# Nanobody design against a transglycosylase SLT domain

This site on a gammaproteobacterial transglycosylase SLT domain protein posed a problem of mixed chemistry. Its largely helical surface sets aromatic and aliphatic side chains beside acidic, basic and amide groups, so a binder has to cover the greasy parts without leaving polar groups buried and unpaired.

Target sequence: MFYASTTFFKDCFNNAARDYQLDANLLLAIAYRESAFKPNAINYVSPSSYAIGLMQIHSQNFNELARFGITDQQLREESCLNVYTCAYYLAKFR

Starting nanobody (VHH): QVQLVESGGGLVQAGGSLRLSCAASGFTVSDYYNAWYRQAPGKQRELVAAIFSDGSTKYADFVKGRFTISRGNAKNTVYLQMNSLSVEDTAVYYCATLIFGIEVGISSYWGQGTQVTVSS

A model of the two together, with the target as the first chain:
């Protein structure tokens, strides 16, 4: 199920899933589909429409995240923050 | 209201040890993800060690068993015990935390950093 080389990301996924009461396998499936577990992935649709990191957090969320003090640079550089951010949005909308 | 204050840095000879402390206020450290990062001049900031709310830990490969992250819940403080230091460990060390929950949202907080300088 999991990539053997993603041990650090496994801890992020398991803990974020526990903390947000989600299925860890859902978070892993998203990371696999969105970035193939590449923490530095950036995908542009246009200069103002793009997605960042393991979970591909889309730029449409950046205004809200900025109110929480979370920048696009952090989403690129901090893999656990990226995973927790995805978990937050999944929990918010369930 | 959330505040992180690092201390314990300084000048140390290669092979020596330092213990960094990150005193936290405005939240309980054992409830959240806490990490130590470091940044040397001209380099990107990099993860050193992390401790999760359940107490599990993760270390960067360059740590090679030399560092230990822990927390003292009575003092609401996160620690980094650094042993067998080398000149390559010279950097500013930052503690960071994620505060999260369905009702409180998600926020990232950082201390101002503490300098570690390892001399040969």
């Amino acid at each position: 199920m999991f990539y053997a080389s993603t041990t650090f990301f496994k801890d992020c996924f398991n803990n974020a899933a526990r903390d947000y009461q989600l299925d860890a396998n859902l978070l892993l499936a998203i990371a696999y589909r969105e970035s193939a577990f590449k923490p530095n992935a950036i995908n542009y649709v246009s200069p103002s429409s793009y997605a960042i990191g393991l979970m591909q957090i889309h730029s449409q969320n950046f205004n809200e995240l900025a109110r929480f003090g979370i920048t696009d640079q952090q989403l690129r550089e901090e893999s656990c923050l990226n995973v927790y951010t995805c978990a937050y949005y999944l929990a918010k909308f369930r | 209201q959330v505040q992180l204050v690092e201390s314990g840095g300084g000048l140390v000879q290669a092979g020596g040890s330092l213990r960094l402390s990150c005193a936290a206020s405005g939240f309980t450290v054992s409830d959240y993800y806490n990490a130590w990062y470091r940044q040397a001049p001209g380099k990107q900031r990099e993860l050193v060690a992390a401790i999760f709310s359940d107490g599990s830990t993760k270390y960067a490969d360059f740590v090679k068993g030399r560092f230990t992250i822990s927390r003292g819940n009575a003092k609401n403080t996160v620690y980094l015990q650094m042993n067998s230091l080398s000149v390559e460990d010279t950097a500013v060390y930052y503690c960071a935390t994620l505060i999260f929950g369905i009702e409180v949202g998600i926020s990232s907080y950082w201390g101002q950093g503490t300098q570690v300088t390892v001399s040969s």

All structures and binding outcomes here were computed, not measured. Numbering is sequential along each chain and follows no antibody scheme.

At the start, the binder's CDR2 lay against target Phe8, Asp11, Asn15 and Arg18, its CDR3 covered target Tyr20, Leu81, Tyr84 and Tyr88, and its framework met target Glu77 and Glu78. A script chose the mutations, and each variant was compared with the reference, the best design so far. Residues belong to the binder unless marked as the target's.

## 1. Phe100Asp + Ser108Met

Predicted affinity for Phe100Asp + Ser108Met was sharply down. In CDR3, Phe100 had rested against target Asp19, Tyr20 and Tyr84, and Ser108 had hydrogen-bonded to target Gln74. The variant had no reliable pose, so neither mutation could be singled out.

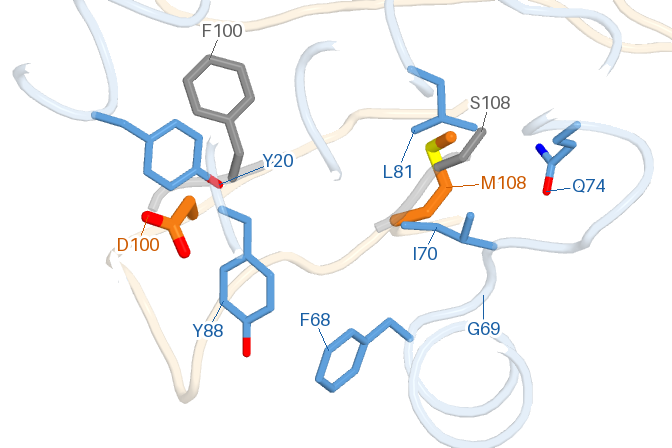
Ser108Met and Phe100Asp with target Tyr20, Phe68 and Gln74, showing old side chains in gray, new ones in orange and target residues in blue. Here and below, any dashes link polar atoms that lie close in one sampled model; the discussion ignores those that don't recur across predictions.

## 2. Asp54Ser + Phe100Asp

According to the model, Asp54Ser + Phe100Asp likely diminished binding greatly. Serine removed the CDR2 carboxylate that had formed a salt bridge with target Arg18, while aspartate again replaced the ring at 100. No dependable pose emerged, and the shared Phe100Asp had not been tested alone.

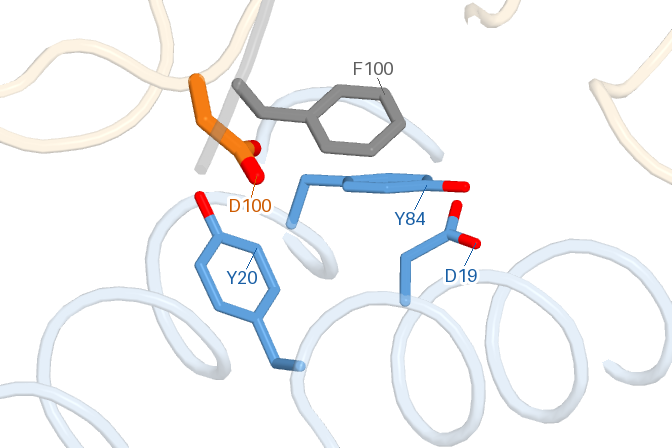
Phe100Asp laid onto the earlier design's pose, with target Asp19, Tyr20 and Tyr84.

## 3. Ser53Arg + Ser107Tyr

Ser53Arg + Ser107Tyr appeared to impair predicted binding. Ser53 had hydrogen-bonded to target Arg18, and Ser107 to the backbone of target Phe68. Both replacements were much bulkier, but the modelled complex was too uncertain to show whether size mattered.

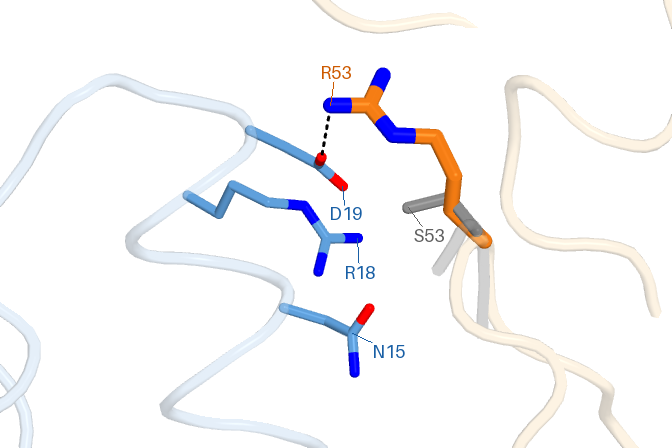
Ser53Arg with target Asn15, Arg18 and Asp19.

## 4. Asp54Tyr + Ile106Leu

Computed affinity fell steeply with Asp54Tyr + Ile106Leu. Tyrosine could not keep the salt bridge to target Arg18, and leucine moved the branch point of a side chain nestled among target Ile70, Leu81, Tyr84 and Tyr88. That patch may be sensitive to shape, though there was no trustworthy pose to confirm it.

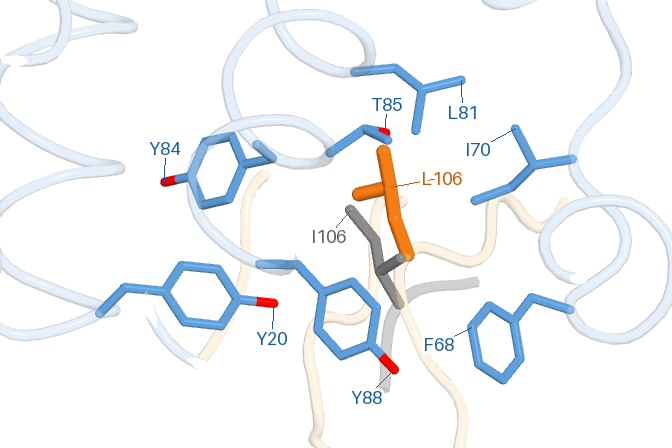
Ile106Leu laid onto the earlier design's pose, with target Ile70, Leu81, Tyr84 and Tyr88.

## 5. Gly101His + Gly105Asp

The model indicated that Gly101His + Gly105Asp likely weakened binding severely. Both CDR3 glycines had only grazed target Tyr20 and Tyr88. Glycine permits tight turns and close backbone approach, which side chains may have prevented, but the variant could not be placed with confidence.

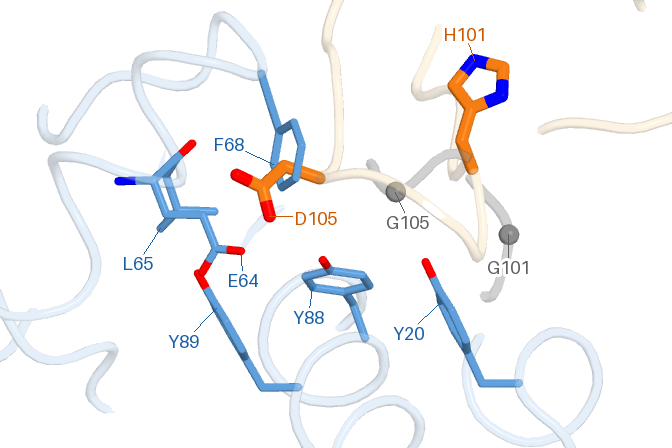
Gly101His and Gly105Asp laid onto the earlier design's pose, with target Tyr20, Phe68 and Tyr88.

## 6. Lys58Thr + Ile102Arg

Lys58Thr + Ile102Arg appeared to reduce modelled binding. Lys58 had lain against target Phe8, and Ile102 against target Tyr20 and Ala91. Shortening one and charging the other could have cost nonpolar contact, although the new pose was uncertain. The starting design remained the reference.

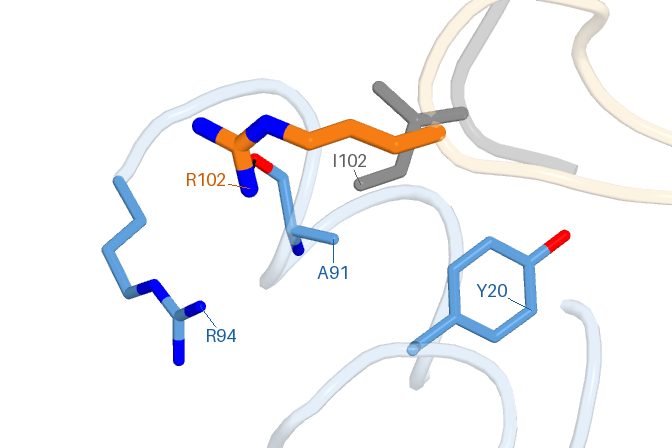
Ile102Arg with target Tyr20, Ala91 and Arg94.

## 7. Asp54Ser + Lys58Tyr + Ser108Arg

Predicted affinity for Asp54Ser + Lys58Tyr + Ser108Arg was sharply up, and this variant became the reference. Ser54 traded the salt bridge with target Arg18 for a hydrogen bond to target Asn15, and Tyr58 brought an aromatic ring to target Phe8. In place of serine's bond to target Gln74, Arg108 formed a salt bridge with target Glu78, touched target Gly69 and made a backbone-to-backbone hydrogen bond with target Phe68.

Elsewhere, Tyr37 and Ser53 gained hydrogen bonds to target Glu78 and Asp19 respectively, while the losses included Ser107's bond to target Phe68. The gain could not be assigned to any one mutation.

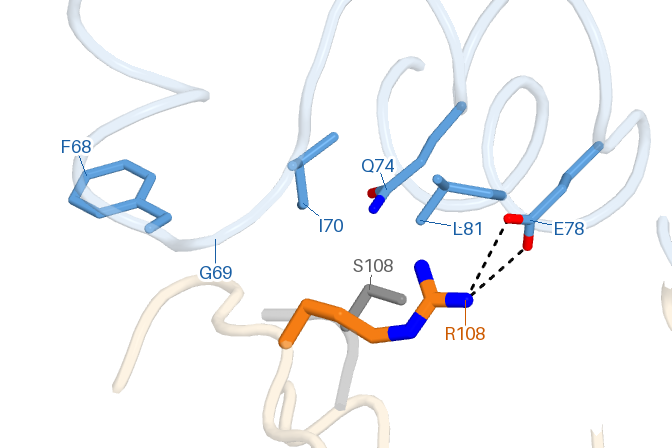
Ser108Arg with target Phe68, Gly69, Gln74 and Glu78.

## 8. Phe52Ser + Arg108Met

By the model's account, Phe52Ser + Arg108Met likely enhanced binding greatly, and both mutations were carried forward. Phe52 had pressed against target Asp11, Cys12, Asn15 and Cys80, whereas the small Ser52 met target Phe8. Met108 kept the backbone bond to target Phe68 without the salt bridge, suggesting that the charge was dispensable.

Tyr33 also reached target Phe8, and framework Tyr37 and Gln44 engaged target Gln74 and Gln73 respectively. Removing a bulky ring from a partly polar surface may have let the binder settle better.

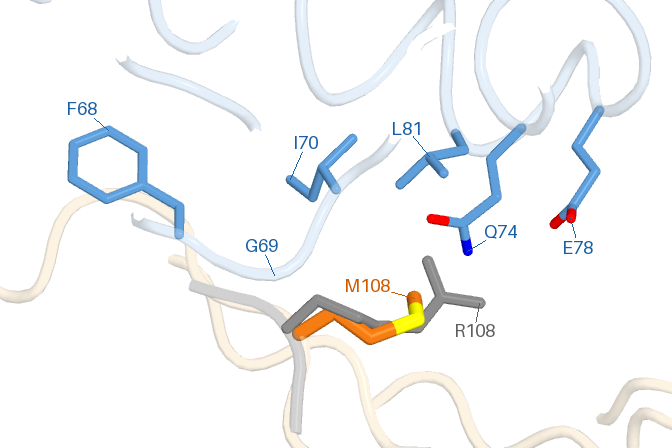
Arg108Met with target Phe68, Gly69, Glu78 and Leu81.

## 9. Tyr33Phe + Phe100Glu + Ile102Phe

Tyr33Phe + Phe100Glu + Ile102Phe appeared to impair predicted binding severely. CDR1's Tyr33, which had contacted target Phe8 and Cys80, lost its hydroxyl. Position 100, previously against target Asp19, became acidic, and position 102, previously against target Tyr20 and Gln21, grew bulkier. Without a credible pose, the cause stayed open.

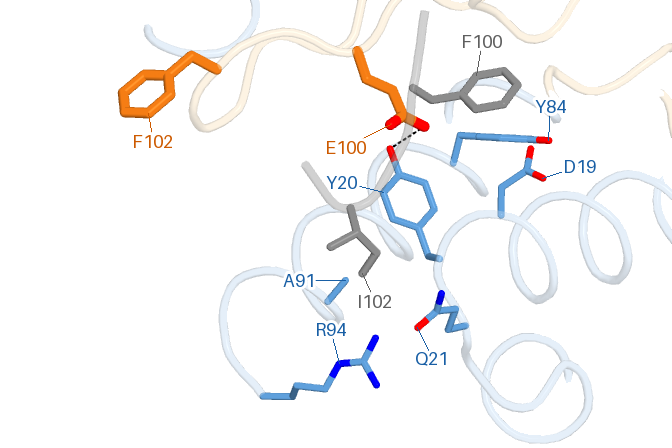
Phe100Glu and Ile102Phe with target Asp19, Tyr20, Gln21 and Tyr84.

## 10. Ser53Arg + Tyr58Phe + Ser107Gln

Computed affinity was essentially flat for Ser53Arg + Tyr58Phe + Ser107Gln, so the reference stood. Arg53 replaced a hydrogen bond to target Asn15 with a salt bridge to target Asp19, but repulsion from nearby target Arg18 may have offset it. Phe58 kept the contact with target Phe8. Gln107 hydrogen-bonded to the backbone of target Phe68, which serine had only brushed.

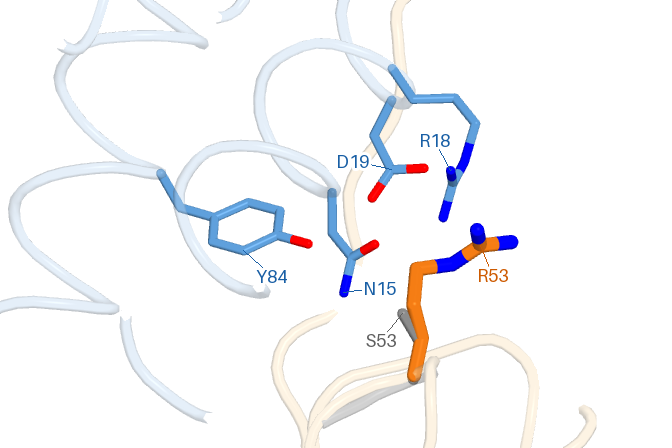
Ser53Arg with target Asn15, Arg18, Asp19 and Tyr84.

## 11. Tyr33Lys + Ser56Phe

The model suggested that Tyr33Lys + Ser56Phe likely diminished binding greatly. The pose shifted, and Lys33 paired with target Gln74 and Glu78, whereas tyrosine had sat against target Phe8 and Cys80. Tyr37 lost its own bonds to target Gln74 and Glu78. Ser56 had touched target Thr7 and Phe8 and hydrogen-bonded to target Asp11, but Phe56 merely skimmed target Glu77. New salt bridges, including one from Asp31 to target Arg18, apparently did not compensate.

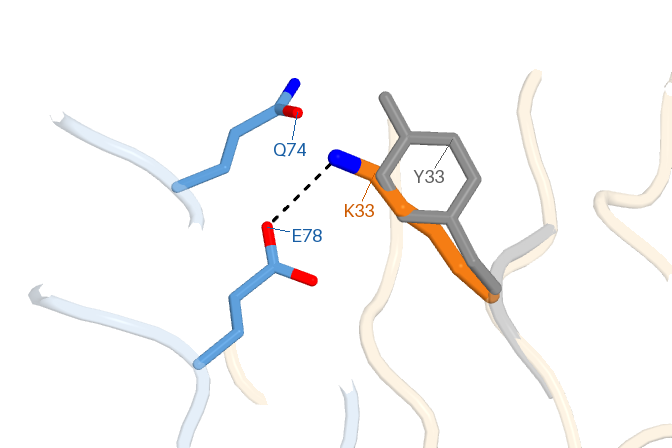
Tyr33Lys with target Gln74 and Glu78, the old binder laid onto the new pose.

## 12. Ser52Phe + Ser53Asn + Tyr58Asn

Ser52Phe + Ser53Asn + Tyr58Asn appeared to weaken modelled binding substantially. The restored Phe52 contacted target Phe8, Asp11, Cys12 and Cys80, and Asn53 extended hydrogen bonding from target Asn15 to target Arg18 and Asp19. However, Asn58 offered target Phe8 a small amide instead of a ring, Ala50 lost touch with that same residue, and Ser56 left target Thr7. Packing in this region may have mattered more than the added hydrogen bonds.

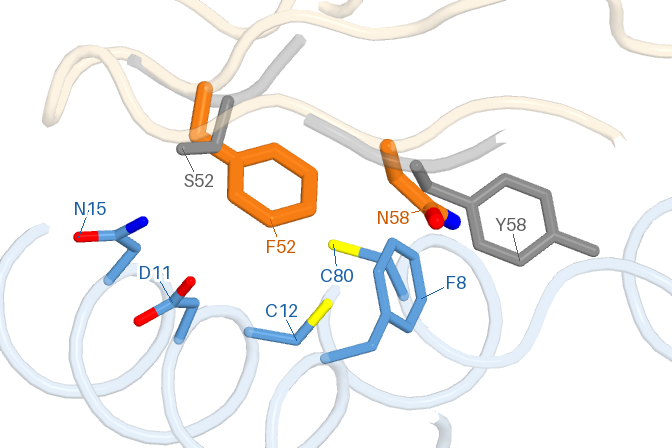
Ser52Phe and Tyr58Asn with target Phe8, Asp11, Cys12 and Cys80.

## 13. Ile51Val + Thr57Ile

Predicted affinity stayed about level with Ile51Val + Thr57Ile, and neither mutation was kept. Both CDR2 positions made only glancing contact with target Phe8 before and after, which probably explained the indifference.

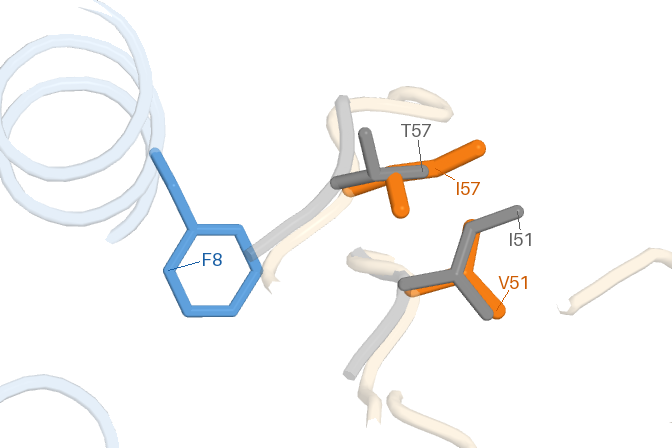
Ile51Val and Thr57Ile with target Phe8.

## 14. Ser56His + Tyr58Ile + Gly105Leu

According to the model, Ser56His + Tyr58Ile + Gly105Leu likely reduced binding drastically. Ser56 had hydrogen-bonded to target Asp11, Tyr58 had leaned on target Phe8, and the Gly105 backbone had bonded to target Tyr20. Crowding at 56 or 105 was plausible, but no reliable structure was available to check it.

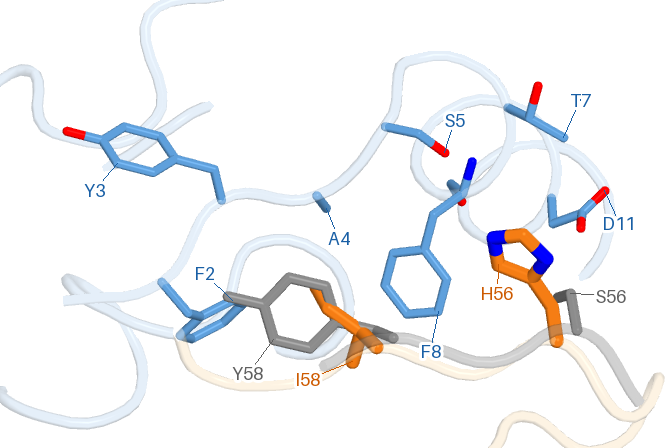
Ser56His and Tyr58Ile with target Phe2, Thr7, Phe8 and Asp11.

## 15. Tyr58Met + Phe100Asp

Tyr58Met + Phe100Asp appeared to improve predicted binding, and the variant became the reference. Where tyrosine had met only target Phe8, the flexible Met58 fitted among target Phe2, Ala4, Phe8 and Phe9. Leu47 also reached target Phe2, Tyr59 paired backbones with target Tyr3, and Ser52 hydrogen-bonded to target Asp11.

Asp100 kept phenylalanine's neighbours, target Asp19, Tyr20 and Tyr84, at the price of bringing like charges together. Since it had also appeared in the much poorer variants 1 and 2, it may have been merely tolerated here while packing at the target's N-terminus supplied the gain. No variant separated the two mutations.

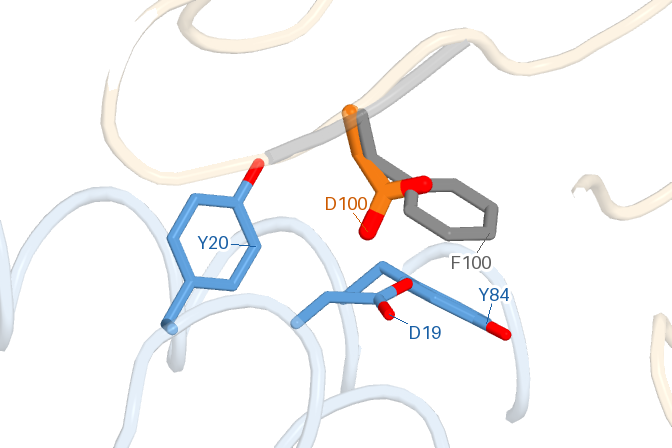
Phe100Asp with target Asp19, Tyr20 and Tyr84.

## 16. Ile102Asn + Ile106Trp

Computed affinity for Ile102Asn + Ile106Trp was far down. Ile102 had lain along target Tyr20 and Gln21, its backbone bonded to that of target Asp19, and Ile106 had sat among target Phe68, Ile70, Tyr84 and Tyr88. Asparagine may have been too polar or tryptophan too large, but the pose was too doubtful to tell.

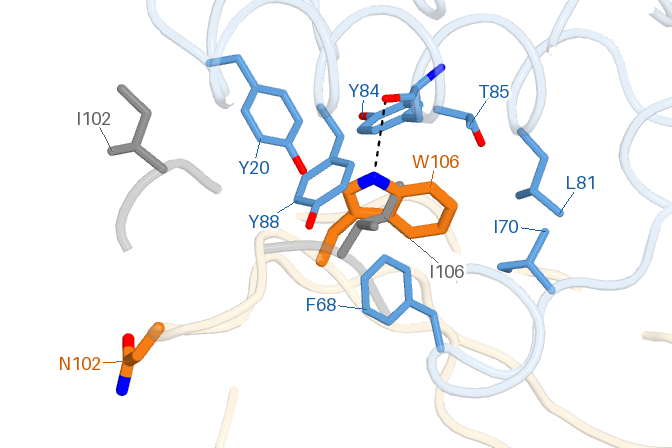
Ile102Asn and Ile106Trp with target Tyr20, Phe68, Ile70, Tyr84 and Tyr88.

## 17. Ser56Lys + Ile106Val

The model indicated that Ser56Lys + Ile106Val likely diminished binding greatly. A long cationic chain replaced the compact hydrogen-bond partner of target Asp11, and valine shortened the side chain that had filled the patch around target Ile70 and Tyr84. Either could have spoiled the fit, and no convincing pose distinguished them.

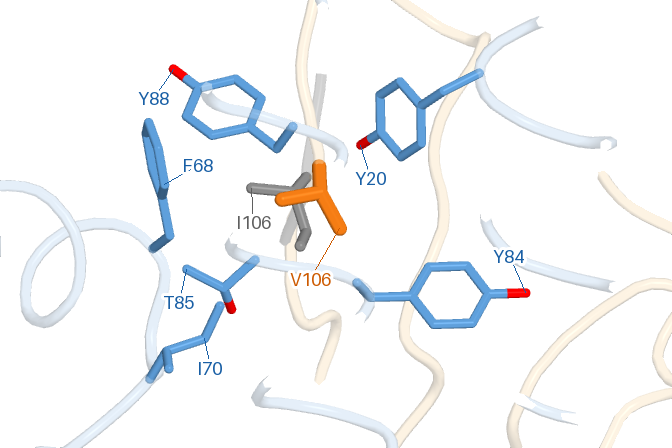
Ile106Val with target Phe68, Ile70, Tyr84 and Tyr88.

## The resulting design

Variant 15 was the best overall, with a confidently modelled interface and far better predicted binding than the start. Its net changes were Phe52Ser + Asp54Ser + Lys58Met + Phe100Asp + Ser108Met.

Final sequence: QVQLVESGGGLVQAGGSLRLSCAASGFTVSDYYNAWYRQAPGKQRELVAAISSSGSTMYADFVKGRFTISRGNAKNTVYLQMNSLSVEDTAVYYCATLIDGIEVGISMYWGQGTQVTVSS

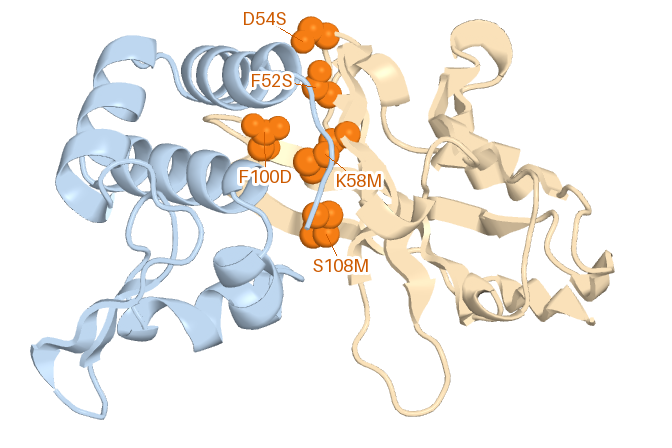
The whole final complex, with the target pale blue, the binder pale orange and side chains that differ from the start as orange spheres.

## What this target wants from a binder

Every variant combined mutations, so preferences at single positions are inferences. In CDR2, the predictions favored small hydrogen-bonding side chains, with serines at 52, 53, 54 and 56 facing target Asp11, Asn15 and Arg18, although arginine at 53 was tolerated in one background. At 58 they favored a flexible hydrophobe, methionine, reaching target Phe2, Ala4, Phe8 and Phe9.

In CDR3, they favored aliphatic side chains against the target's nonpolar surface: Leu98 on target Leu81 and Tyr84, Ile102 on target Tyr20, and Ile106 among target Phe68, Ile70, Tyr84 and Tyr88. Gly101 and Gly105 offered their backbones to target Tyr20, and Met108 bonded through its backbone to target Phe68 without needing a charge. Position 100 held phenylalanine or, alongside Met58, aspartate. Outside these loops, Tyr33 covered target Phe8 and Cys80, Tyr37 bonded to target Gln74 and Glu78, and Asp61 engaged the target's N-terminus.

The predictions disfavored variants with a ring restored at 52, bulk at 56, or a replacement for Tyr33, Ile102, Ile106 or either CDR3 glycine, even when the change was conservative. Extra salt bridges and hydrogen bonds were no guarantee of better predicted binding when packing around target Phe8 was lost.